Biochemist: The target is a Pelosinus protein annotated as control of competence regulator ComK, YlbF/YmcA, possibly just one domain of it. The site is almost entirely helical, mixing charged and hydrophobic side chains. Our binder is an antibody Fv, numbered sequentially along each chain.

Target: MRFLHKYIEDPFVSNLVNELDGFIDDRRNRAFRQYHKTEEYQKMAAEIEKLREQLSSLDEKLLEQYETVVFQEQNYTSTHEYLQGVLDGIVLRNVFYSLHLNEPAK

Starting design: VH: QVQLVQSGAEVKKPGASVKVSCRASGYTSAPYNVSWVRQAPGQGLEWMGWINTYFRETDYSQKLQGRVTMTTDTSTNTVYMELRTLQSDDTAVYYCARGFPAYYGYDNGPDLRVWGQGTTVTVSS VL: DVVMTQSPLSLPVTLGQPASISCRSSQSLVNKVGLNYLNWFQQGPGQSPRRLIYKGDNRASGVPDRFSGSGSGTDFTLKISRVEAEDVGVYYCMQTLHSPPTFGGGTKVEIK

Structure prediction before any mutation:
Amino acid sequence: MRFLHKYIEDPFVSNLVNELDGFIDDRRNRAFRQYHKTEEYQKMAAEIEKLREQLSSLDEKLLEQYETVVFQEQNYTSTHEYLQGVLDGIVLRNVFYSLHLNEPAK
Amino acid sequence: QVQLVQSGAEVKKPGASVKVSCRASGYTSAPYNVSWVRQAPGQGLEWMGWINTYFRETDYSQKLQGRVTMTTDTSTNTVYMELRTLQSDDTAVYYCARGFPAYYGYDNGPDLRVWGQGTTVTVSS
Amino acid sequence: DVVMTQSPLSLPVTLGQPASISCRSSQSLVNKVGLNYLNWFQQGPGQSPRRLIYKGDNRASGVPDRFSGSGSGTDFTLKISRVEAEDVGVYYCMQTLHSPPTFGGGTKVEIK
């Protein structure tokens, strides 16, 4: 993950980064499984399946290579968006807490 | 063309374990769901479970839960199925099968588009 | 488990003539958006199964157009418009909507 790559050179930090990468992959996969149950996604998925079947008849090996790179790009993008969401959530909570913990009398 | 190549036939005694391999031609890090299906002599097909090759998540049929373990080695594009505590009624041809990458989400169940050649496992006393 | 019932169990056919295989499910195989989770496979003598039809009526890549699937809900049919010698073998339906996925008992097609 890009956010954590800066610390890879330290062996102790590298081990921690690997554990966090695994945890984040699991959380993203859980979210993935939930939205794939939606009616809207199921309709899109059915269309993808039909087009994929047609493309596979032309050159399945090239299609799988293309899909592998696309998956890597999508994984990179979704991981960074998830991490940004986590960071934004932490910042917003801390701002909210600062405003409410020391709320002045009227 | 994608091919699934399985390990060779095995003869086992009751109580032993068997580990069958299934290797895909080509290189991929995509999250395929690879199913295992078995066929006893003269019988129909029975779905055993599946493993996702990227996330390593598994789903086993309830009747085999506790006896089956599926694993993956992404560096060799190989999936393994281990069946423990073998009995004579586990004698069957074991197939691996997979479809398109699971990240599309269009496959809420197994997509058995590509099949391995099968591995005969014989359990005899 | 969802029970898949095929008929007939054995189907002797004449070359060039049509053949029809029925598959009935103990539960509906239609999902909330109208897709039928029913597949058809053919297993030739001594061979691995191969997929013929997916999602009820879609012909898989490389499958000849003499094969067609039809039906919805609980009742499905595989048709071969003109049987050829390579069509011999056992045909299976399979449902994938309900866990665990289950297969029909098979229909043996042979040339008489």

Structural biologist: Every structure and binding outcome we discuss is computed rather than measured.

Biochemist: The first design changes heavy-chain arginine 113 to glutamate in CDR-H3. The arginine forms salt bridges with target Glu53 and Glu60 and a hydrogen bond with Ser56, close to Arg52. Does the variant bind less or more avidly than the start?

Structural biologist: Less avidly, by prediction, and its placement is uncertain. An acid probably clashes electrostatically with the glutamates that the arginine attracts.

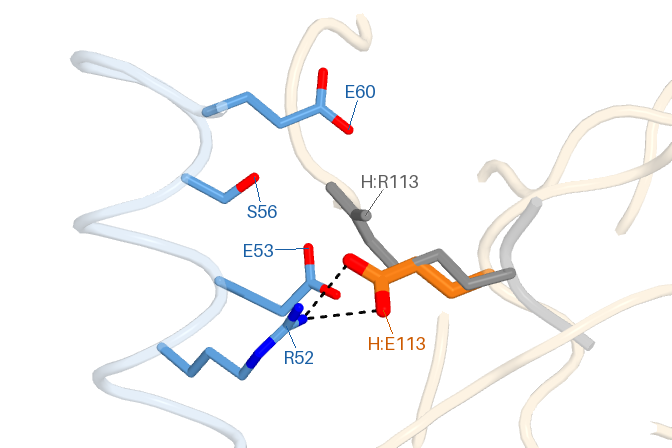
Heavy-chain arginine 113 to glutamate near target Arg52, Glu53, Ser56 and Glu60, with old side chains gray, new ones orange and target residues blue. The close-ups each come from a single predicted structure, whose polar contacts are dashed; the text follows the consensus of the predictions, so the two can differ.

Biochemist: Heavy-chain Phe100, in CDR-H3, rests against target Arg52 and Glu53. Would you expect phenylalanine 100 to methionine to loosen the hold?

Structural biologist: No, the predicted hold tightens, making this the running best. Methionine lies against target Glu49 and Arg52, and heavy-chain Pro101 also reaches Arg52. A flexible, nonpolar chain may fit their aliphatic stems better than a rigid ring.

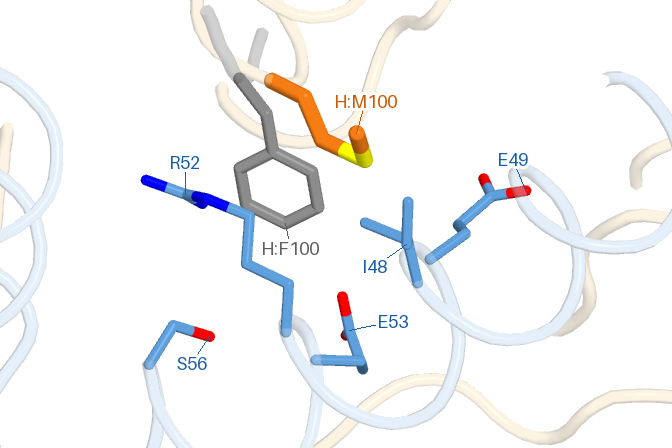
Heavy-chain phenylalanine 100 to methionine near target Glu49, Arg52 and Glu53.

Biochemist: Next come heavy-chain tyrosine 27 to leucine, phenylalanine 55 to tyrosine and tyrosine 104 to arginine. On the target, Tyr27 touches Lys61; Phe55 touches Asn29, Phe32 and Arg33; and Tyr104 hydrogen-bonds to Tyr41 and Glu67 amid Ile48, Arg52 and Phe71. Gain or loss?

Structural biologist: A predicted loss. Leu27 meets target Gln65, Tyr55 keeps only Asn29, and Arg104 lands on Phe32, near the like-charged Arg28. Losing the well-embedded Tyr104 may matter, but nothing isolates it.

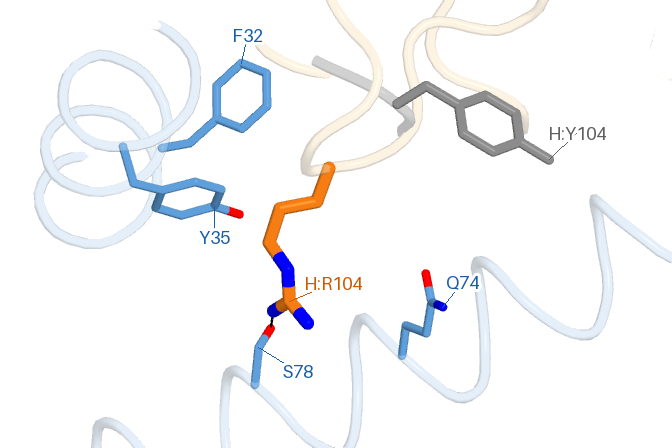
Heavy-chain tyrosine 104 to arginine near target Phe32, Tyr35 and Gln74, with the old binder laid onto the new pose.

Biochemist: Take heavy-chain serine 29 to proline, proline 101 to aspartate and tyrosine 104 to glycine. Ser29 grazes target Thr68, Pro101 touches Arg52, and Tyr104 sits as before. Less or more avid than the running best?

Structural biologist: Far less avid in the prediction, with no reliable placement. Removing the ring and altering backbone flexibility could both contribute.

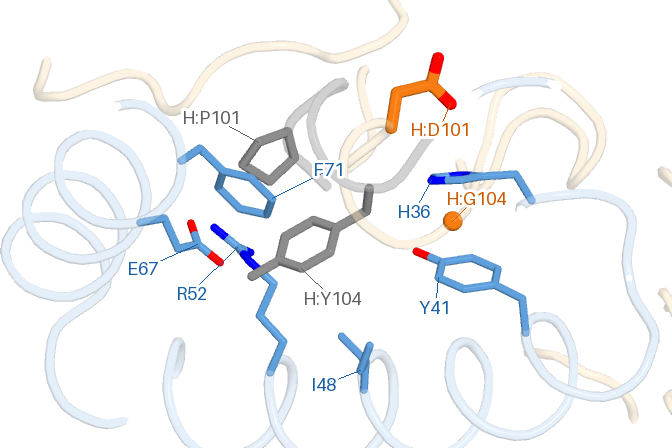
Heavy-chain tyrosine 104 to glycine and proline 101 to aspartate near target Tyr41, Ile48, Arg52 and Glu67, with the variant laid onto the earlier pose.

Biochemist: Heavy-chain Asn108, in CDR-H3, has no consistent target partner. Would asparagine 108 to threonine loosen the hold?

Structural biologist: No, the modelled hold is about the same, so asparagine stays. Threonine only brushes target Gln42, presumably too lightly to matter.

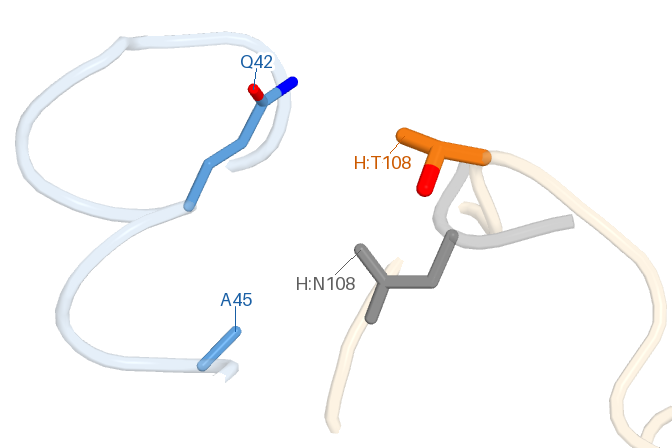
Heavy-chain asparagine 108 to threonine near target Gln42 and Ala45.

Biochemist: Now heavy-chain tyrosine 32 to histidine, phenylalanine 55 to tyrosine and arginine 113 to glutamate. Tyr32 hydrogen-bonds to target Glu64, Phe55 touches Asn29, Phe32 and Arg33, and Arg113 pairs with Glu60. Is that a gain or a loss?

Structural biologist: Seemingly a loss, as computed. His32 loses steady contact and Tyr55 retains only target Asn29. Glu113 pairs with target Arg52 but sits near Glu53, so the charge conflict probably just moves.

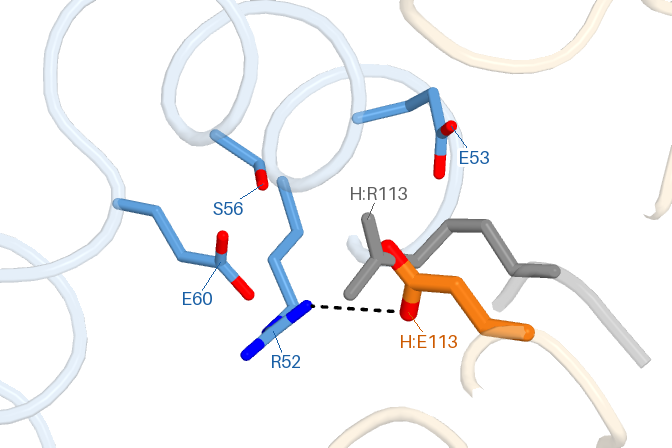
Heavy-chain arginine 113 to glutamate near target Arg52, Glu53 and Glu60.

Biochemist: Light-chain Lys55, in CDR-L2, forms a salt bridge with target Glu49. Does lysine 55 to arginine bind less or more avidly?

Structural biologist: About equally, by prediction, so lysine remains. Arginine keeps the bridge and adds a hydrogen bond to the backbone of target Ala46, suggesting that either positive side chain serves.

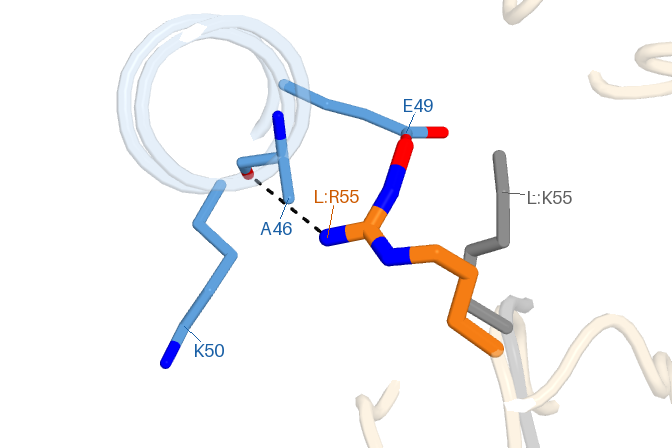
Light-chain lysine 55 to arginine near target Ala46, Glu49 and Lys50.

Biochemist: Heavy-chain Ser29, in CDR-H1, skims target Thr68. Would you expect serine 29 to threonine to loosen the hold?

Structural biologist: No, I expect essentially the same hold, and serine stays. Threonine's contact is just as faint, so its methyl group apparently adds little.

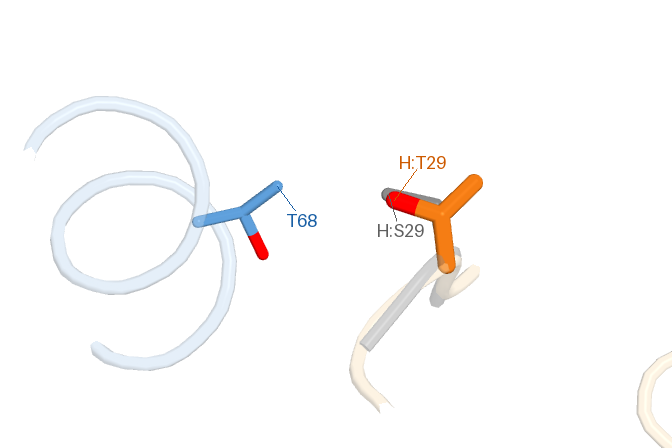
Heavy-chain serine 29 to threonine beside target Thr68.

Biochemist: Is heavy-chain methionine 100 to histidine a gain or a loss? The methionine lies along target Glu49 and Arg52.

Structural biologist: The prediction is a loss. Histidine hydrogen-bonds to target Arg52 and Glu53, but heavy-chain Tyr104 loses its bond to Tyr41, and light-chain Arg51 its bridge to Glu49. Like phenylalanine, this ring may fit less comfortably, and new hydrogen bonds need not compensate.

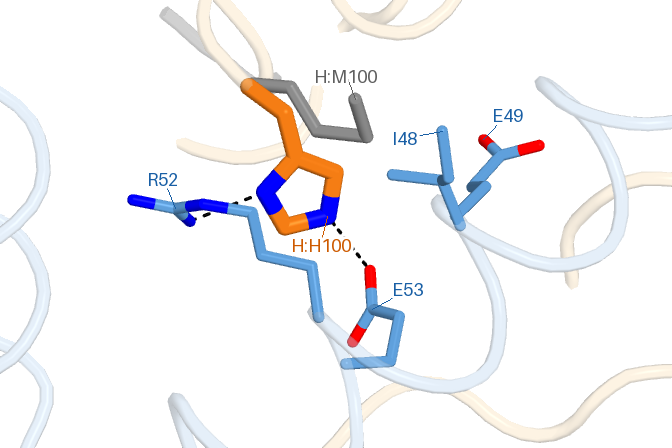
Heavy-chain methionine 100 to histidine near target Glu49, Arg52 and Glu53.

Biochemist: Heavy-chain Tyr103, in CDR-H3, leans on target Thr68 and Phe71. Is tyrosine 103 to phenylalanine less or more avid?

Structural biologist: Roughly equal in predicted avidity, so tyrosine is kept. Phenylalanine contacts target Glu67 and Phe71, suggesting that the hydroxyl is dispensable here.

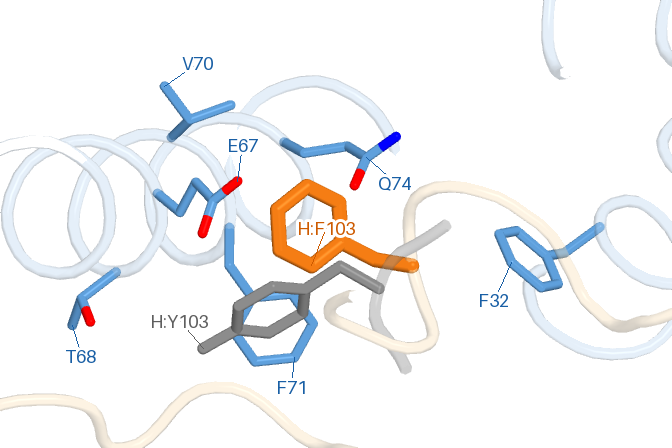
Heavy-chain tyrosine 103 to phenylalanine near target Glu67, Thr68 and Phe71.

Biochemist: Consider heavy-chain alanine 30 to leucine, glycine 105 to aspartate and tyrosine 106 to tryptophan. Ala30 grazes target Thr68, Gly105 grazes Phe32 and His36, and Tyr106 grazes Arg33. Would these loosen the hold?

Structural biologist: No, the predicted hold is far tighter, and this becomes the running best. Leu30 nestles against target Glu64, Glu67, Thr68 and Phe71. Asp105 hydrogen-bonds to Gln42 and touches Ala45. Trp106 covers Phe32, Arg33 and His36, its backbone bonding to His36, while heavy-chain Asp107 gains a bridge to Lys37. Larger side chains plausibly fill unused space, though no single change can take the credit.

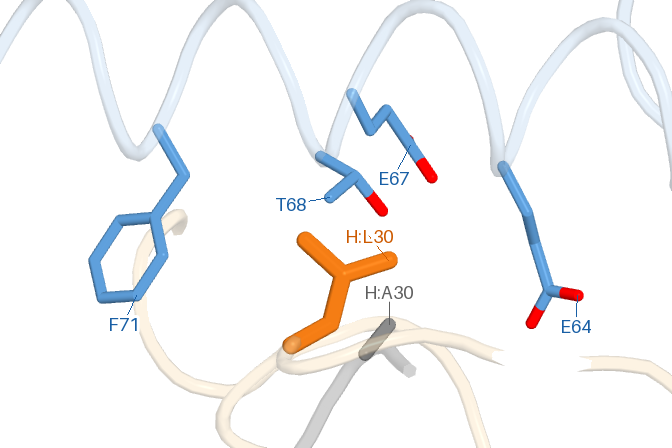
Heavy-chain alanine 30 to leucine near target Glu64, Glu67, Thr68 and Phe71.

Biochemist: Heavy-chain Arg98, at the base of CDR-H3, forms a salt bridge with target Glu64. Arginine 98 to serine: gain or loss?

Structural biologist: A large computed loss. Serine makes no lasting contact, and heavy-chain Leu30 leaves target Glu64, Glu67 and Thr68. The bridge may also keep that neighboring loop seated.

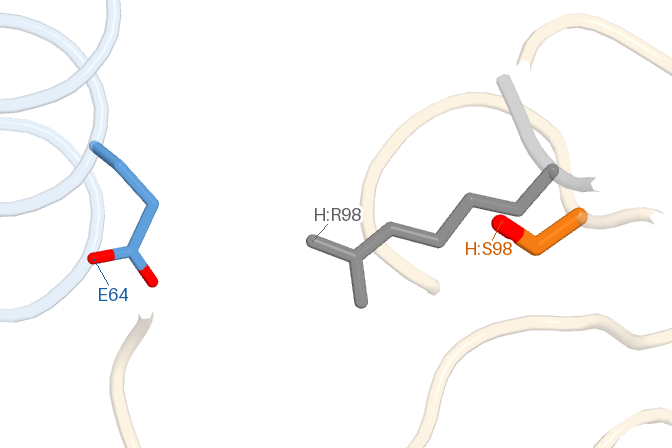
Heavy-chain arginine 98 to serine beside target Glu64.

Biochemist: Next are heavy-chain tyrosine 54 to phenylalanine and tyrosine 103 to leucine, with light-chain tyrosine 37 to proline. Both heavy-chain rings touch target Phe71, Tyr103 also bonds to Gln74, and light-chain Tyr37 brushes Gln42. Less or more avid?

Structural biologist: Much less avid, by prediction. Phe54 and Leu103 still touch target Phe71, but the Gln74 bond disappears and Pro37 has no steady partner. Heavy-chain Trp106 and Asp107 lose their bonds to target His36 and Lys37. The loops may shift, though the responsible change is unclear.

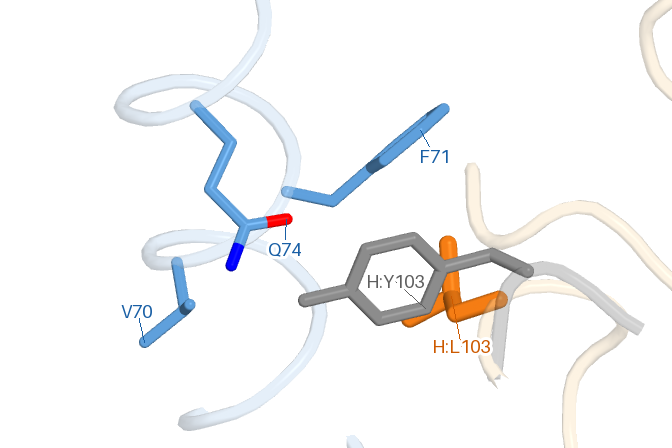
Heavy-chain tyrosine 103 to leucine near target Val70, Phe71 and Gln74.

Biochemist: Heavy-chain Tyr32, in CDR-H1, hydrogen-bonds to target Glu64. Would tyrosine 32 to asparagine loosen the hold?

Structural biologist: Yes, the modelled hold loosens greatly. Asparagine makes no stable contact, and heavy-chain Asp107 loses target Lys37. Like histidine, it is probably too short to reach the glutamate.

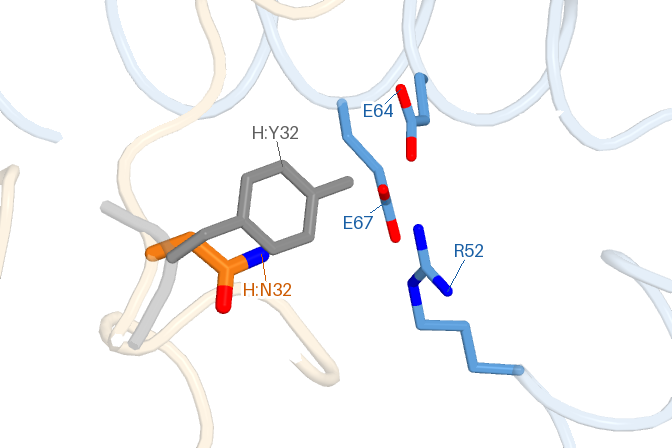
Heavy-chain tyrosine 32 to asparagine near target Arg52, Glu64 and Glu67.

Biochemist: Now heavy-chain arginine 98 to asparagine and tyrosine 104 to arginine, with light-chain serine 61 to histidine. Arg98 pairs with target Glu64, Tyr104 engages Tyr41, Ile48 and Glu67, and Ser61 bonds through its backbone to Glu53. Gain or loss?

Structural biologist: A heavy predicted loss, without a trustworthy binding arrangement. That fits the earlier replacements at heavy-chain 98 and 104, but their shares cannot be separated from the histidine's.

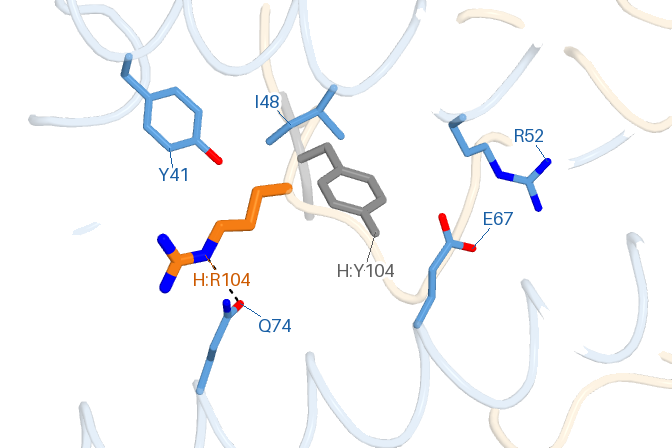
Heavy-chain tyrosine 104 to arginine near target Tyr41, Ile48, Arg52 and Glu67.

Biochemist: Take heavy-chain threonine 28 to asparagine, serine 29 to methionine and arginine 113 to tyrosine. Thr28 touches target Glu64, Ser29 skims Thr68, Phe71 and Gln72, and Arg113 pairs with Glu60. Less or more avid?

Structural biologist: Far less avid, as computed. Asn28 bonds through its backbone to target Thr68, Met29 finds no regular partner, and Tyr113 bonds to Glu49 instead of Glu60. Heavy-chain Leu30 loses most of its packing, so a displaced CDR-H1 may compound the missing salt bridge.

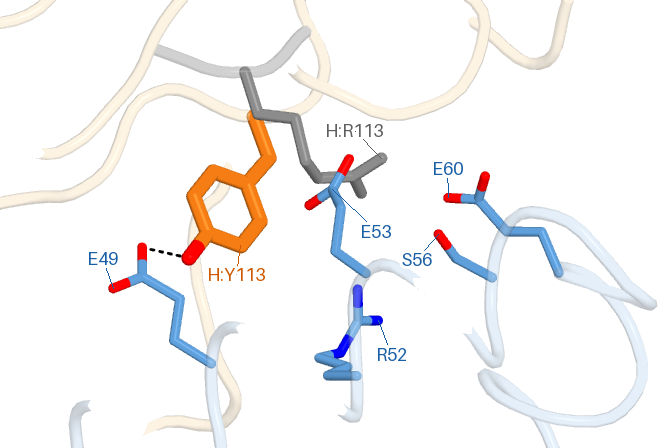
Heavy-chain arginine 113 to tyrosine near target Glu49, Arg52, Glu53 and Glu60.

Biochemist: Consider heavy-chain methionine 100 to leucine and aspartate 105 to glycine, with light-chain valine 33 to isoleucine. Met100 touches target Glu49 and Arg52, Asp105 engages Gln42 and Ala45, and Val33 touches Glu39, Gln42 and Lys43. Would these loosen the hold?

Structural biologist: Yes, the predicted hold is much looser. Ile33 keeps valine's partners, but Leu100 retains only target Arg52, Gly105 merely brushes Tyr41, and heavy-chain Trp106 loses Arg33 and its bond to His36. Aspartate may help position the loop, though that remains untested alone.

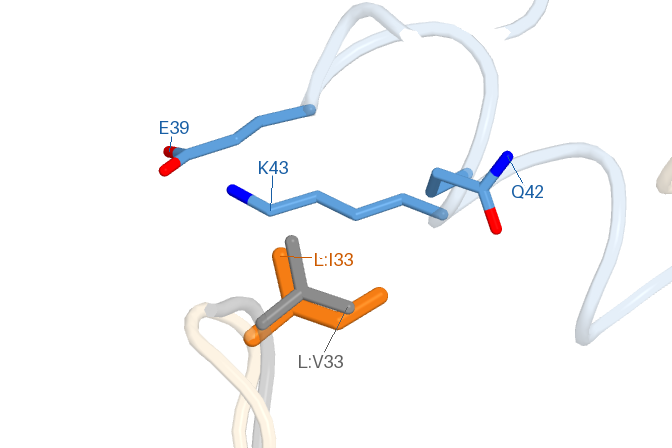
Light-chain valine 33 to isoleucine near target Glu39, Gln42 and Lys43.

Biochemist: Which design is best overall?

Structural biologist: The one carrying heavy-chain alanine 30 to leucine, phenylalanine 100 to methionine, glycine 105 to aspartate and tyrosine 106 to tryptophan. Its predicted binding is far better than the start's, with moderate confidence in the interface.

Final design: VH: QVQLVQSGAEVKKPGASVKVSCRASGYTSLPYNVSWVRQAPGQGLEWMGWINTYFRETDYSQKLQGRVTMTTDTSTNTVYMELRTLQSDDTAVYYCARGMPAYYDWDNGPDLRVWGQGTTVTVSS VL: DVVMTQSPLSLPVTLGQPASISCRSSQSLVNKVGLNYLNWFQQGPGQSPRRLIYKGDNRASGVPDRFSGSGSGTDFTLKISRVEAEDVGVYYCMQTLHSPPTFGGGTKVEIK

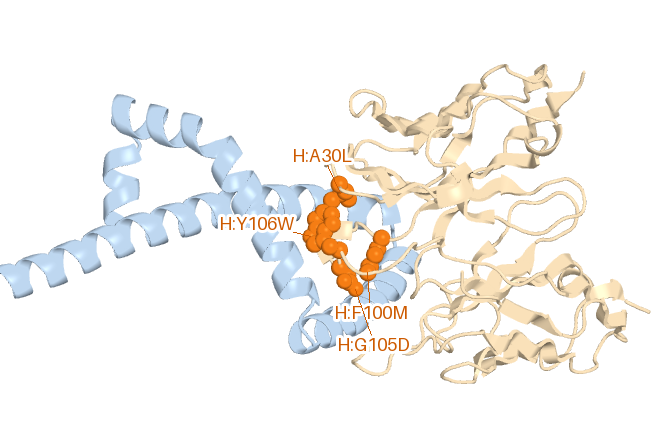
The whole final complex, with the target pale blue, the binder pale orange and side chains differing from the start as orange spheres.

Biochemist: What does this target want from a binder?

Structural biologist: The predictions favor long side chains reaching its glutamates: heavy-chain Arg98 and Tyr32 for target Glu64, heavy-chain Arg113 for Glu60, and lysine or arginine at light-chain 55 for Glu49. They favor flexible methionine at heavy-chain 100 against target Arg52, and heavy-chain Leu30, Asp105 and Trp106 as a set, covering target Phe71, Gln42 and His36 respectively. Either tyrosine or phenylalanine appears to suit heavy-chain 103. Heavy-chain Tyr104 looks worth keeping against target Ile48 and Glu67, although it only ever changes alongside other residues.

On the heavy chain, the predictions argue against shortening 32 or 98, putting an acid at 113 or putting a ring at 100, and they offer little for conservative changes at 29 or 108.